The antibody Fv considered here covers a face of β-strands and neighboring loops on a DUF4387 domain-containing protein from Alphaproteobacteria. This surface mixes charged side chains with aromatic and aliphatic ones. All structures and changes in binding described here are computed, not measured.

Target: MGRLGDAVRAVRSKNAGPFMVTVDIFCDTDAAFQWVNAAVSTAAVARLYRVDPERVGRYELPEIRAVKFSFPRPVPQGSRGDRDMHGAQWAVLLAEAEFEEPGQ

Starting design: VH: QVQLQQSGAELVKPGASVKISCKASGVTSGNGEWNWVKQRPGKGLEWIGQIDPPWPMSNYNGKFKGKATLTADKSSSTAYMQLSSLSSEDSAVYFCARTKDDWVDDVYHYWGQGTSVTVSS VL: DIQMTQTTSSLSASLGDRVTISCRASQDVFFLHNWYQQKPDGTVKLLIYYAFILNSGVPSRFSGSGSGTDYSLTISNLEQEDIATYFCQQTDFEPSTFGGGTKLEIK

Predicted structure:
Amino acid sequence: MGRLGDAVRAVRSKNAGPFMVTVDIFCDTDAAFQWVNAAVSTAAVARLYRVDPERVGRYELPEIRAVKFSFPRPVPQGSRGDRDMHGAQWAVLLAEAEFEEPGQ
Amino acid sequence: QVQLQQSGAELVKPGASVKISCKASGVTSGNGEWNWVKQRPGKGLEWIGQIDPPWPMSNYNGKFKGKATLTADKSSSTAYMQLSSLSSEDSAVYFCARTKDDWVDDVYHYWGQGTSVTVSS
Amino acid sequence: DIQMTQTTSSLSASLGDRVTISCRASQDVFFLHNWYQQKPDGTVKLLIYYAFILNSGVPSRFSGSGSGTDYSLTISNLEQEDIATYFCQQTDFEPSTFGGGTKLEIK
């Protein structure tokens, strides 16, 4: 098990309209990209963020070695319950998550 | 395949309002995000805001809050932008632009032809 | 807001040339970077998205490159139809912002 943020170039998040968040995993190498595709499942992301897995979008962008996830936020941006108006802190949770390390 | 047709040029007086329409044809689901962009000579392109018809709210560039109001009619695949309290700074070409139905990012795959708005003395 | 700078506002080249148009962001935009073409009649088309990906129907003589804050659009084997103004865009941070444009003329 290893920390995702240590294995990839960056994990970044942003708002996608008032109801959705995107979280991107950017990789430096093809090997890291292949590992992310194998280790970081849609189901794992859904569990991590406590969202319905059927509402999690997954987009693989091999041209830039990135995997993008989209999902609904629990609370709309700017509402009384929203503590992260910029959407950037969602990435921290995924970056700190542990996944099965690449084989040697 | 997908085409965006905007309403025609507007010549209006200061203080008036104008409503620009953007009709999509050739769409497969009607769920793409509508975006509006302003182009003044010498000022380049400015993002005004977006609307995604499955959701009840619009998202605006702070510079255009109170100036622009975005609405959409999913059944006719038509988006609208109303510009209020017009002044000479609002004279520009306004574009609608749209994402593909499956995209959640600001990648504008489709553009309307532009609508010229002229605010005259 | 992220500033997008296209320092070259106007560029002249000959048919068949290779031209590179530069765009600098005020901070890293992590490949969330697009290129658009505006023809003289005012019509706008997407050329390149995510810095590298050629949009469907765009000729292969167009290509994108870059990373971090520095991005480029390259047009090889210039053709008459490439007379246009080219705009870069970042989509990493709201509001999305565009460069000031580079007008390409062919001699």

Numbering is sequential along each chain. Binder residues are marked heavy-chain or light-chain, and unmarked residues belong to the target. The starting design is the first lead.

The first trial puts phenylalanine in place of heavy-chain Trp55, which rests on Phe19 and Met20, and glutamate in place of light-chain Phe30, which lies against Ala10, Arg12 and Phe26. Modeling suggests that the binder loses affinity. No reliable pose emerges; a smaller ring and a charge beside Phe26 may both cost nonpolar contact.

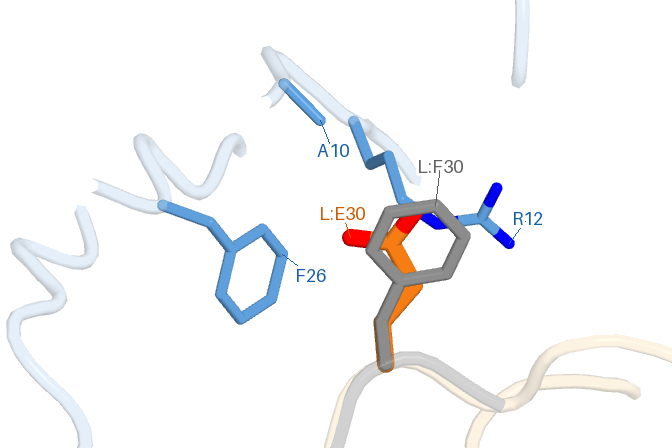
Glutamate (orange) in place of light-chain Phe30 (gray), overlaid on the earlier pose near target Ala10, Arg12 and Phe26 (blue). The close-ups each come from a single predicted structure, whose polar contacts are dashed; the text follows the consensus of the predictions, so the two can differ.

The second trial puts leucine in place of both heavy-chain Met57 (touching Pro18 and Phe19) and light-chain Phe31 (touching Ile64). Tryptophan replaces light-chain Tyr50, which meets Leu61 and Ile64, and asparagine replaces light-chain Asp92, the salt-bridge partner of Arg12. With these in place, predicted binding is weaker than for the current lead. The pose is uncertain, but a bulkier ring or the lost charge could be responsible.

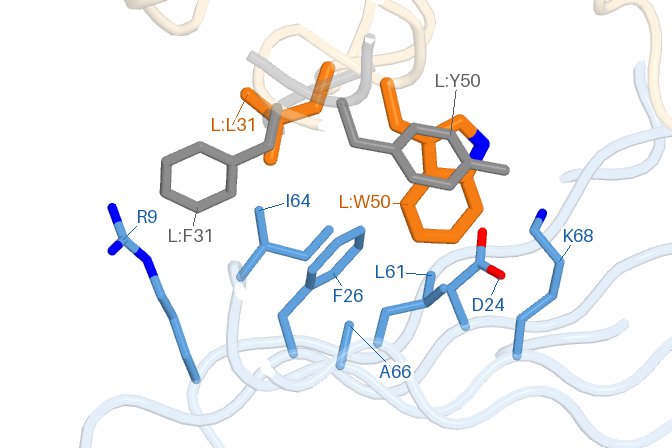
Tryptophan at light-chain 50 and leucine at light-chain 31, with Phe26, Leu61, Ile64 and Lys68.

The third trial puts isoleucine in place of light-chain Tyr50, beside Leu61 and Ile64, and asparagine in place of light-chain Ile53, beside Glu63. This variant is predicted to be a weaker binder. It has no dependable pose, perhaps because less nonpolar surface is offered to this patch.

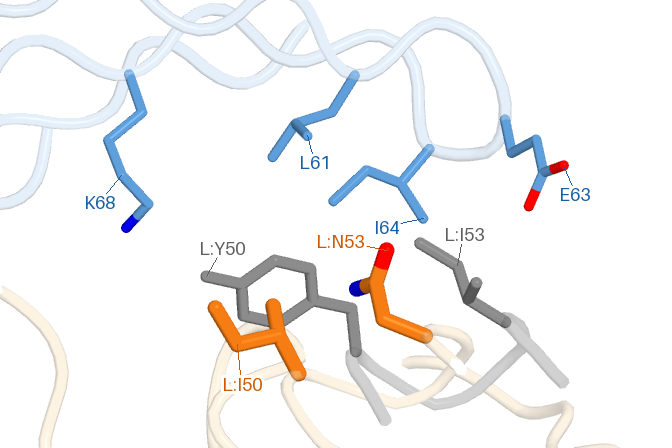
Isoleucine at light-chain 50 and asparagine at light-chain 53, with Leu61, Glu63 and Ile64.

The fourth trial puts isoleucine in place of light-chain Phe30 and Tyr50, the rings against Phe26 and Leu61 respectively. Aspartate replaces heavy-chain Met57, on Pro18 and Phe19, and threonine replaces light-chain Asp92, opposite Arg12. Evaluating the model suggests poorer binding. No convincing pose forms, and the missing rings, missing salt bridge and charge on a nonpolar loop are all plausible causes.

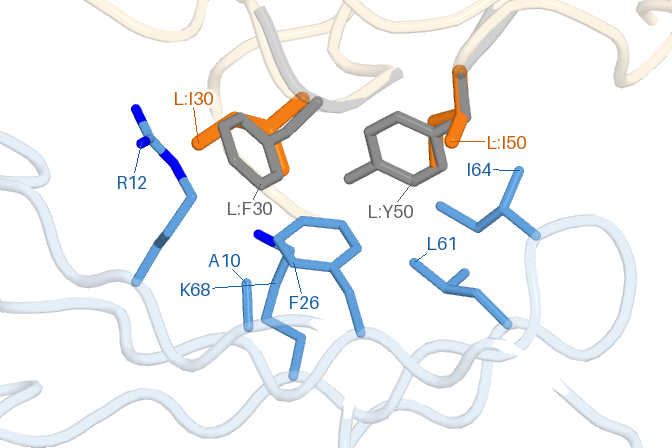
Isoleucine at light-chain 30 and 50, overlaid on the earlier pose near Arg12, Phe26, Leu61 and Ile64.

The fifth trial puts phenylalanine in place of heavy-chain Pro56, on Phe19, and asparagine in place of heavy-chain Asp105, which pairs with Lys14 and Lys68. Asparagine also replaces light-chain Phe30, on Phe26, and glutamate replaces light-chain Asp92, opposite Arg12. These substitutions are predicted to weaken binding. The pose is unresolved, though removing an acid from beside the lysines may contribute.

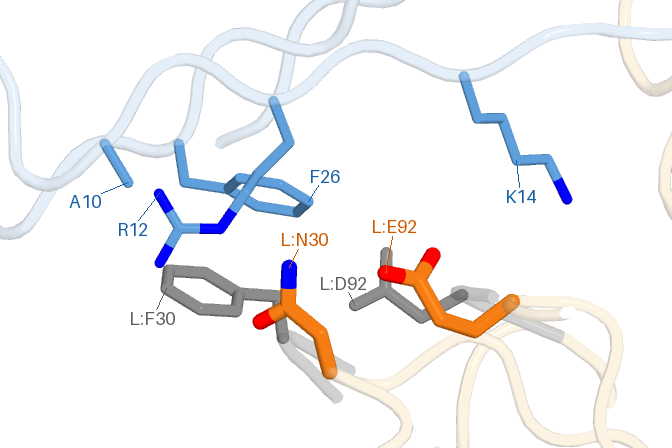
Asparagine at light-chain 30 and glutamate at light-chain 92, with Arg12, Lys14 and Phe26.

The sixth trial puts methionine in place of light-chain Phe31, on Ile64, and valine in place of light-chain Ile53, on Glu63. Following these substitutions, the binder is expected to hold the target about as tightly as the current lead, which stays. Both new residues keep the old contacts, suggesting tolerance for other nonpolar shapes, although heavy-chain Asp105 loses its bridge to Lys14.

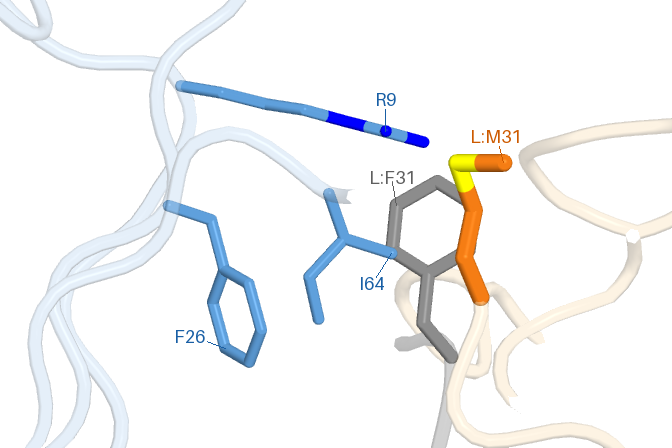
Methionine at light-chain 31, with Arg9, Phe26 and Ile64.

The seventh trial puts glycine in place of heavy-chain Trp55, on Phe19 and Met20, and arginine in place of light-chain Asp92, opposite Arg12. Modeling suggests a loss of affinity. No trustworthy pose appears; glycine cannot cover Phe19, and arginine probably repels Arg12.

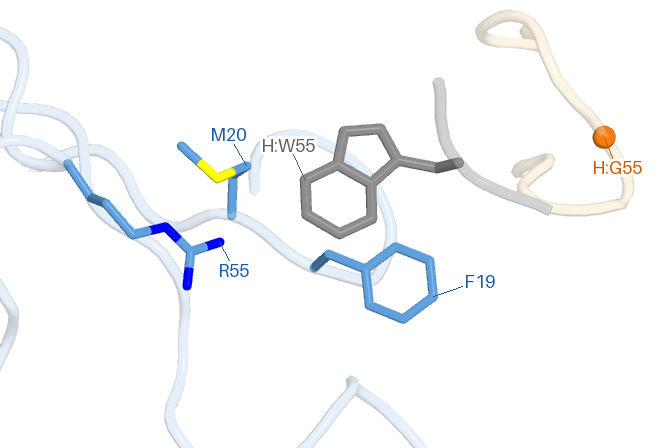
Glycine at heavy-chain 55, overlaid on the earlier pose near Phe19 and Met20.

The eighth trial puts leucine in place of heavy-chain Trp103, which has no lasting target contact, and threonine in place of heavy-chain Val104, which touches Ser70. With these in place, predicted binding is stronger, and the variant becomes the current lead. The leucine settles against Gly57, Arg58 and Tyr59, and the threonine against Tyr59, so the loop may fit this strand better. Heavy-chain Asp105 trades its lysine bridges for contact with Ala16, heavy-chain Asp106 takes up Lys14, and heavy-chain Trp55 leaves Met20.

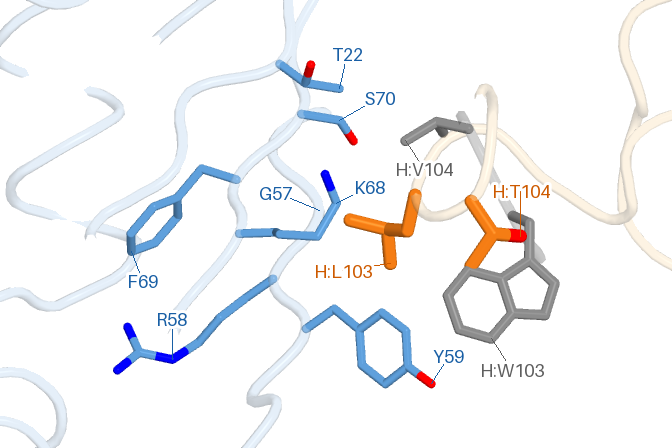
Leucine at heavy-chain 103 and threonine at heavy-chain 104, with Gly57, Arg58, Tyr59 and Ser70.

The ninth trial puts serine in place of heavy-chain Trp55 (on Phe19), arginine in place of heavy-chain Lys100 (without stable contact) and glutamate in place of heavy-chain Asp106 (paired with Lys14). Tyrosine replaces light-chain Phe30, against Ala10, Arg12 and Phe26. This variant is predicted to be a much weaker binder. Its pose is undetermined, and losing the tryptophan, the least conservative change, is a likely suspect.

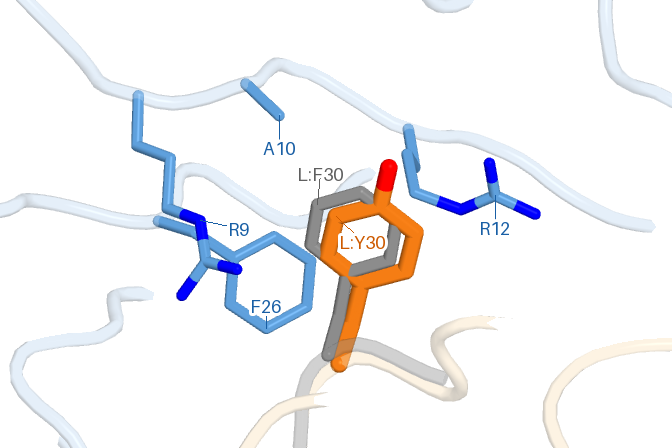
Tyrosine at light-chain 30, with Ala10, Arg12 and Phe26.

The tenth trial again puts tyrosine in place of light-chain Phe30, on the same patch, with isoleucine in place of light-chain Phe52, which touches Glu63 and Ile64. Evaluating the model suggests better binding, and both substitutions enter the current lead. Each retains its predecessor's contacts, while heavy-chain Asp106 gains a salt bridge to Lys68. That bridge may help, but the local contacts do not explain the gain.

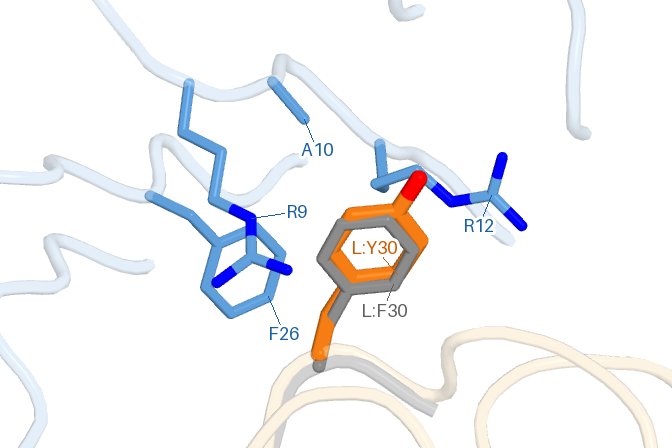
Tyrosine at light-chain 30, beside Arg9, Ala10, Arg12 and Phe26.

The eleventh trial puts asparagine in place of heavy-chain Glu33, which hydrogen-bonds to the Gly17 backbone. Valine replaces both heavy-chain Pro56 (grazing Phe19) and heavy-chain Thr104 (on Tyr59), and glutamate replaces heavy-chain Asp106 (bridging Lys14 and Lys68). These substitutions are predicted to weaken binding. The glutamate keeps its bridges, but the other new residues make no lasting contact and heavy-chain Asp105 leaves Ala16. Together these losses probably loosen the fit.

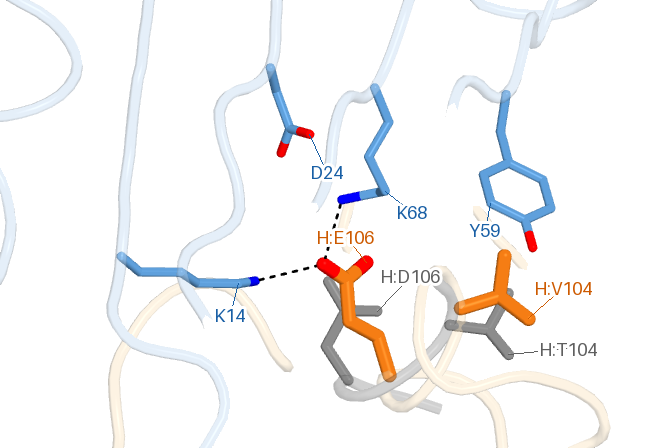
Glutamate at heavy-chain 106 and valine at heavy-chain 104, with Lys14, Tyr59 and Lys68.

The twelfth trial puts serine in place of heavy-chain Asp52, which brushes Pro18, and leucine in place of light-chain Ile53, on Glu63. Following these substitutions, the binder is expected to hold the target far less tightly. The serine meets Gly17 and Pro18 and the leucine keeps Glu63, but the pose shifts. Heavy-chain Leu103 leaves Gly57 and Arg58, and heavy-chain Asp105 leaves Ala16, suggesting that small changes can unseat a neighboring loop.

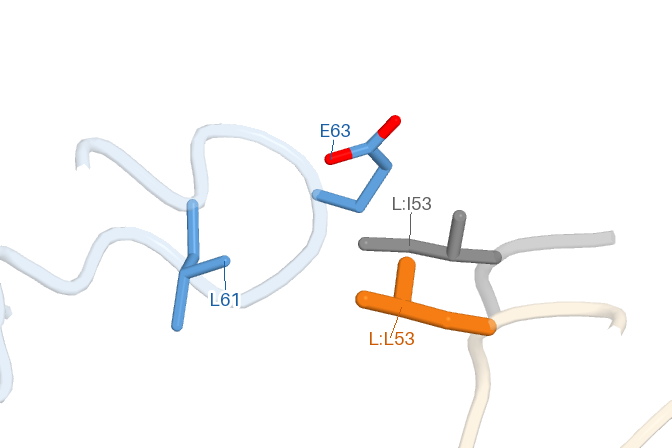
Leucine at light-chain 53, with Leu61 and Glu63.

The thirteenth trial puts glutamate in place of light-chain Asp28 (paired with Arg9) and isoleucine in place of light-chain Phe31 (on Ile64). Phenylalanine replaces light-chain Ile53 (on Glu63), and glycine replaces light-chain Thr91 (grazing Lys14). Modeling suggests that affinity falls. The binder adopts a different pose: the isoleucine meets Arg9 and Phe26, the phenylalanine meets Ile64, the glycine backbone hydrogen-bonds to Arg12, and the glutamate has no steady partner. The new contacts apparently fail to compensate for the old arrangement.

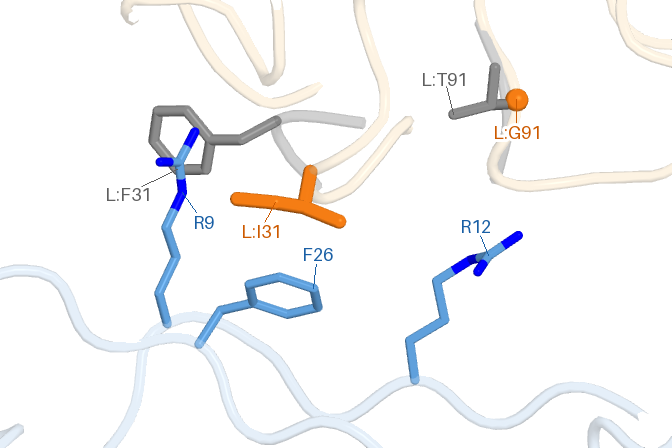
Isoleucine at light-chain 31 and glycine at light-chain 91, with Arg9, Arg12 and Phe26, the earlier binder overlaid on the new pose.

The fourteenth trial puts valine in place of heavy-chain Glu33 (bonded to Gly17), leucine in place of heavy-chain Met57 (on Pro18) and glutamate in place of heavy-chain Asp106 (bridging Lys14 and Lys68). Arginine replaces light-chain Ile52, on Glu63 and Ile64. With these in place, predicted binding is stronger, and the variant becomes the current lead.

The arginine keeps the old contacts and hydrogen-bonds to the Glu63 backbone. The leucine keeps Pro18 and the glutamate its bridges, despite lying near Asp24, while the valine makes no lasting contact. Heavy-chain Leu103 exchanges Gly57 and Arg58 for a backbone hydrogen bond to Ser70, heavy-chain Asp105 regains Lys14, and light-chain Phe31 reaches Phe26, though light-chain Asp28 loses Arg9. The gains presumably outweigh the losses, but no single substitution can be credited.

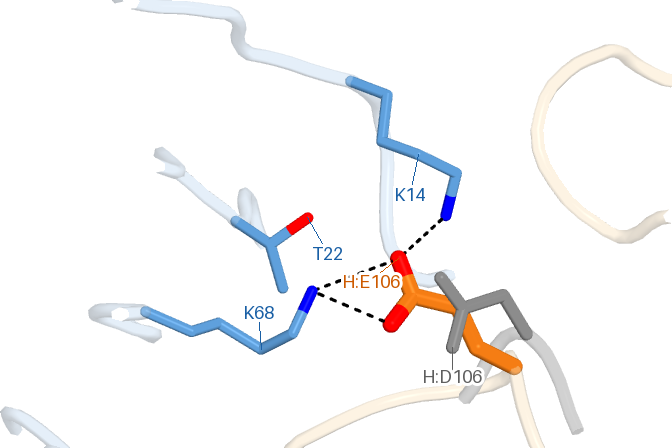
Glutamate at heavy-chain 106, with Lys14, Thr22 and Lys68.

The fifteenth trial puts phenylalanine in place of heavy-chain Asp105, which engages Lys14, Ala16 and the Gly17 backbone, and glutamate in place of light-chain Leu32, which rests on Lys14. This variant is predicted to be a weaker binder. The phenylalanine keeps only Ala16, and the glutamate bridges Lys14 and Lys68 but approaches Asp24. Heavy-chain Leu103 regains Gly57 and the light-chain Thr91 backbone bonds to Lys14, yet the lost aspartate and crowded negative charge may cost more.

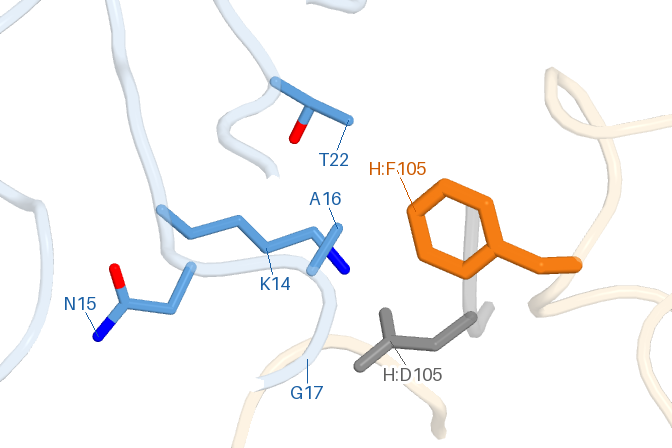
Phenylalanine at heavy-chain 105, with Lys14, Ala16 and Gly17.

The best design is that of the fourteenth trial, which also carries the substitutions of the eighth and tenth. It is predicted to bind far better than the starting design, with moderate confidence in the modeled interface.

Final design: VH: QVQLQQSGAELVKPGASVKISCKASGVTSGNGVWNWVKQRPGKGLEWIGQIDPPWPLSNYNGKFKGKATLTADKSSSTAYMQLSSLSSEDSAVYFCARTKDDLTDEVYHYWGQGTSVTVSS VL: DIQMTQTTSSLSASLGDRVTISCRASQDVYFLHNWYQQKPDGTVKLLIYYARILNSGVPSRFSGSGSGTDYSLTISNLEQEDIATYFCQQTDFEPSTFGGGTKLEIK

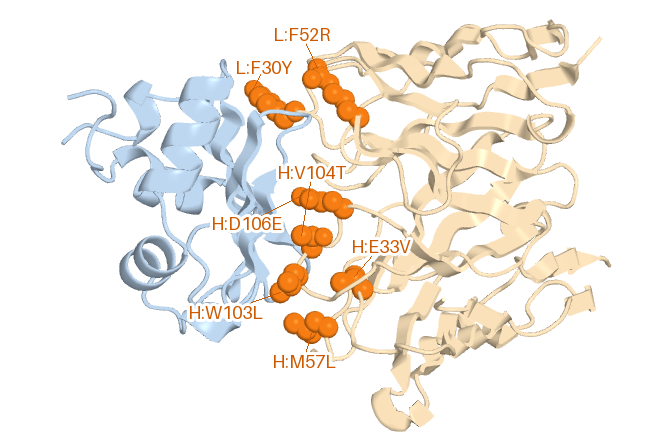
The final complex, with the target pale blue, the binder pale orange and side chains that differ from the start as orange spheres.

For this target, the predictions favor acids facing the basic residues: heavy-chain 105 and 106 at Lys14 and Lys68, and aspartate at light-chain 92 opposite Arg12. They favor aromatic rings at heavy-chain 55 on Phe19 (tryptophan), light-chain 30 on Arg12 and Phe26, and light-chain 50 on Leu61 (tyrosine). Leucine and threonine suit heavy-chain 103 and 104, with heavy-chain Leu103 and Asp101 engaging Tyr59 in the final model. Beside Glu63 and Ile64, arginine fits light-chain 52, and light-chain 31 and 53 accept some nonpolar alternatives.

The predictions disfavor shrinking those rings, removing or reversing those charges, adding another acid near Asp24, and changes that displace the pose. Because every trial combines substitutions, each preference remains an inference.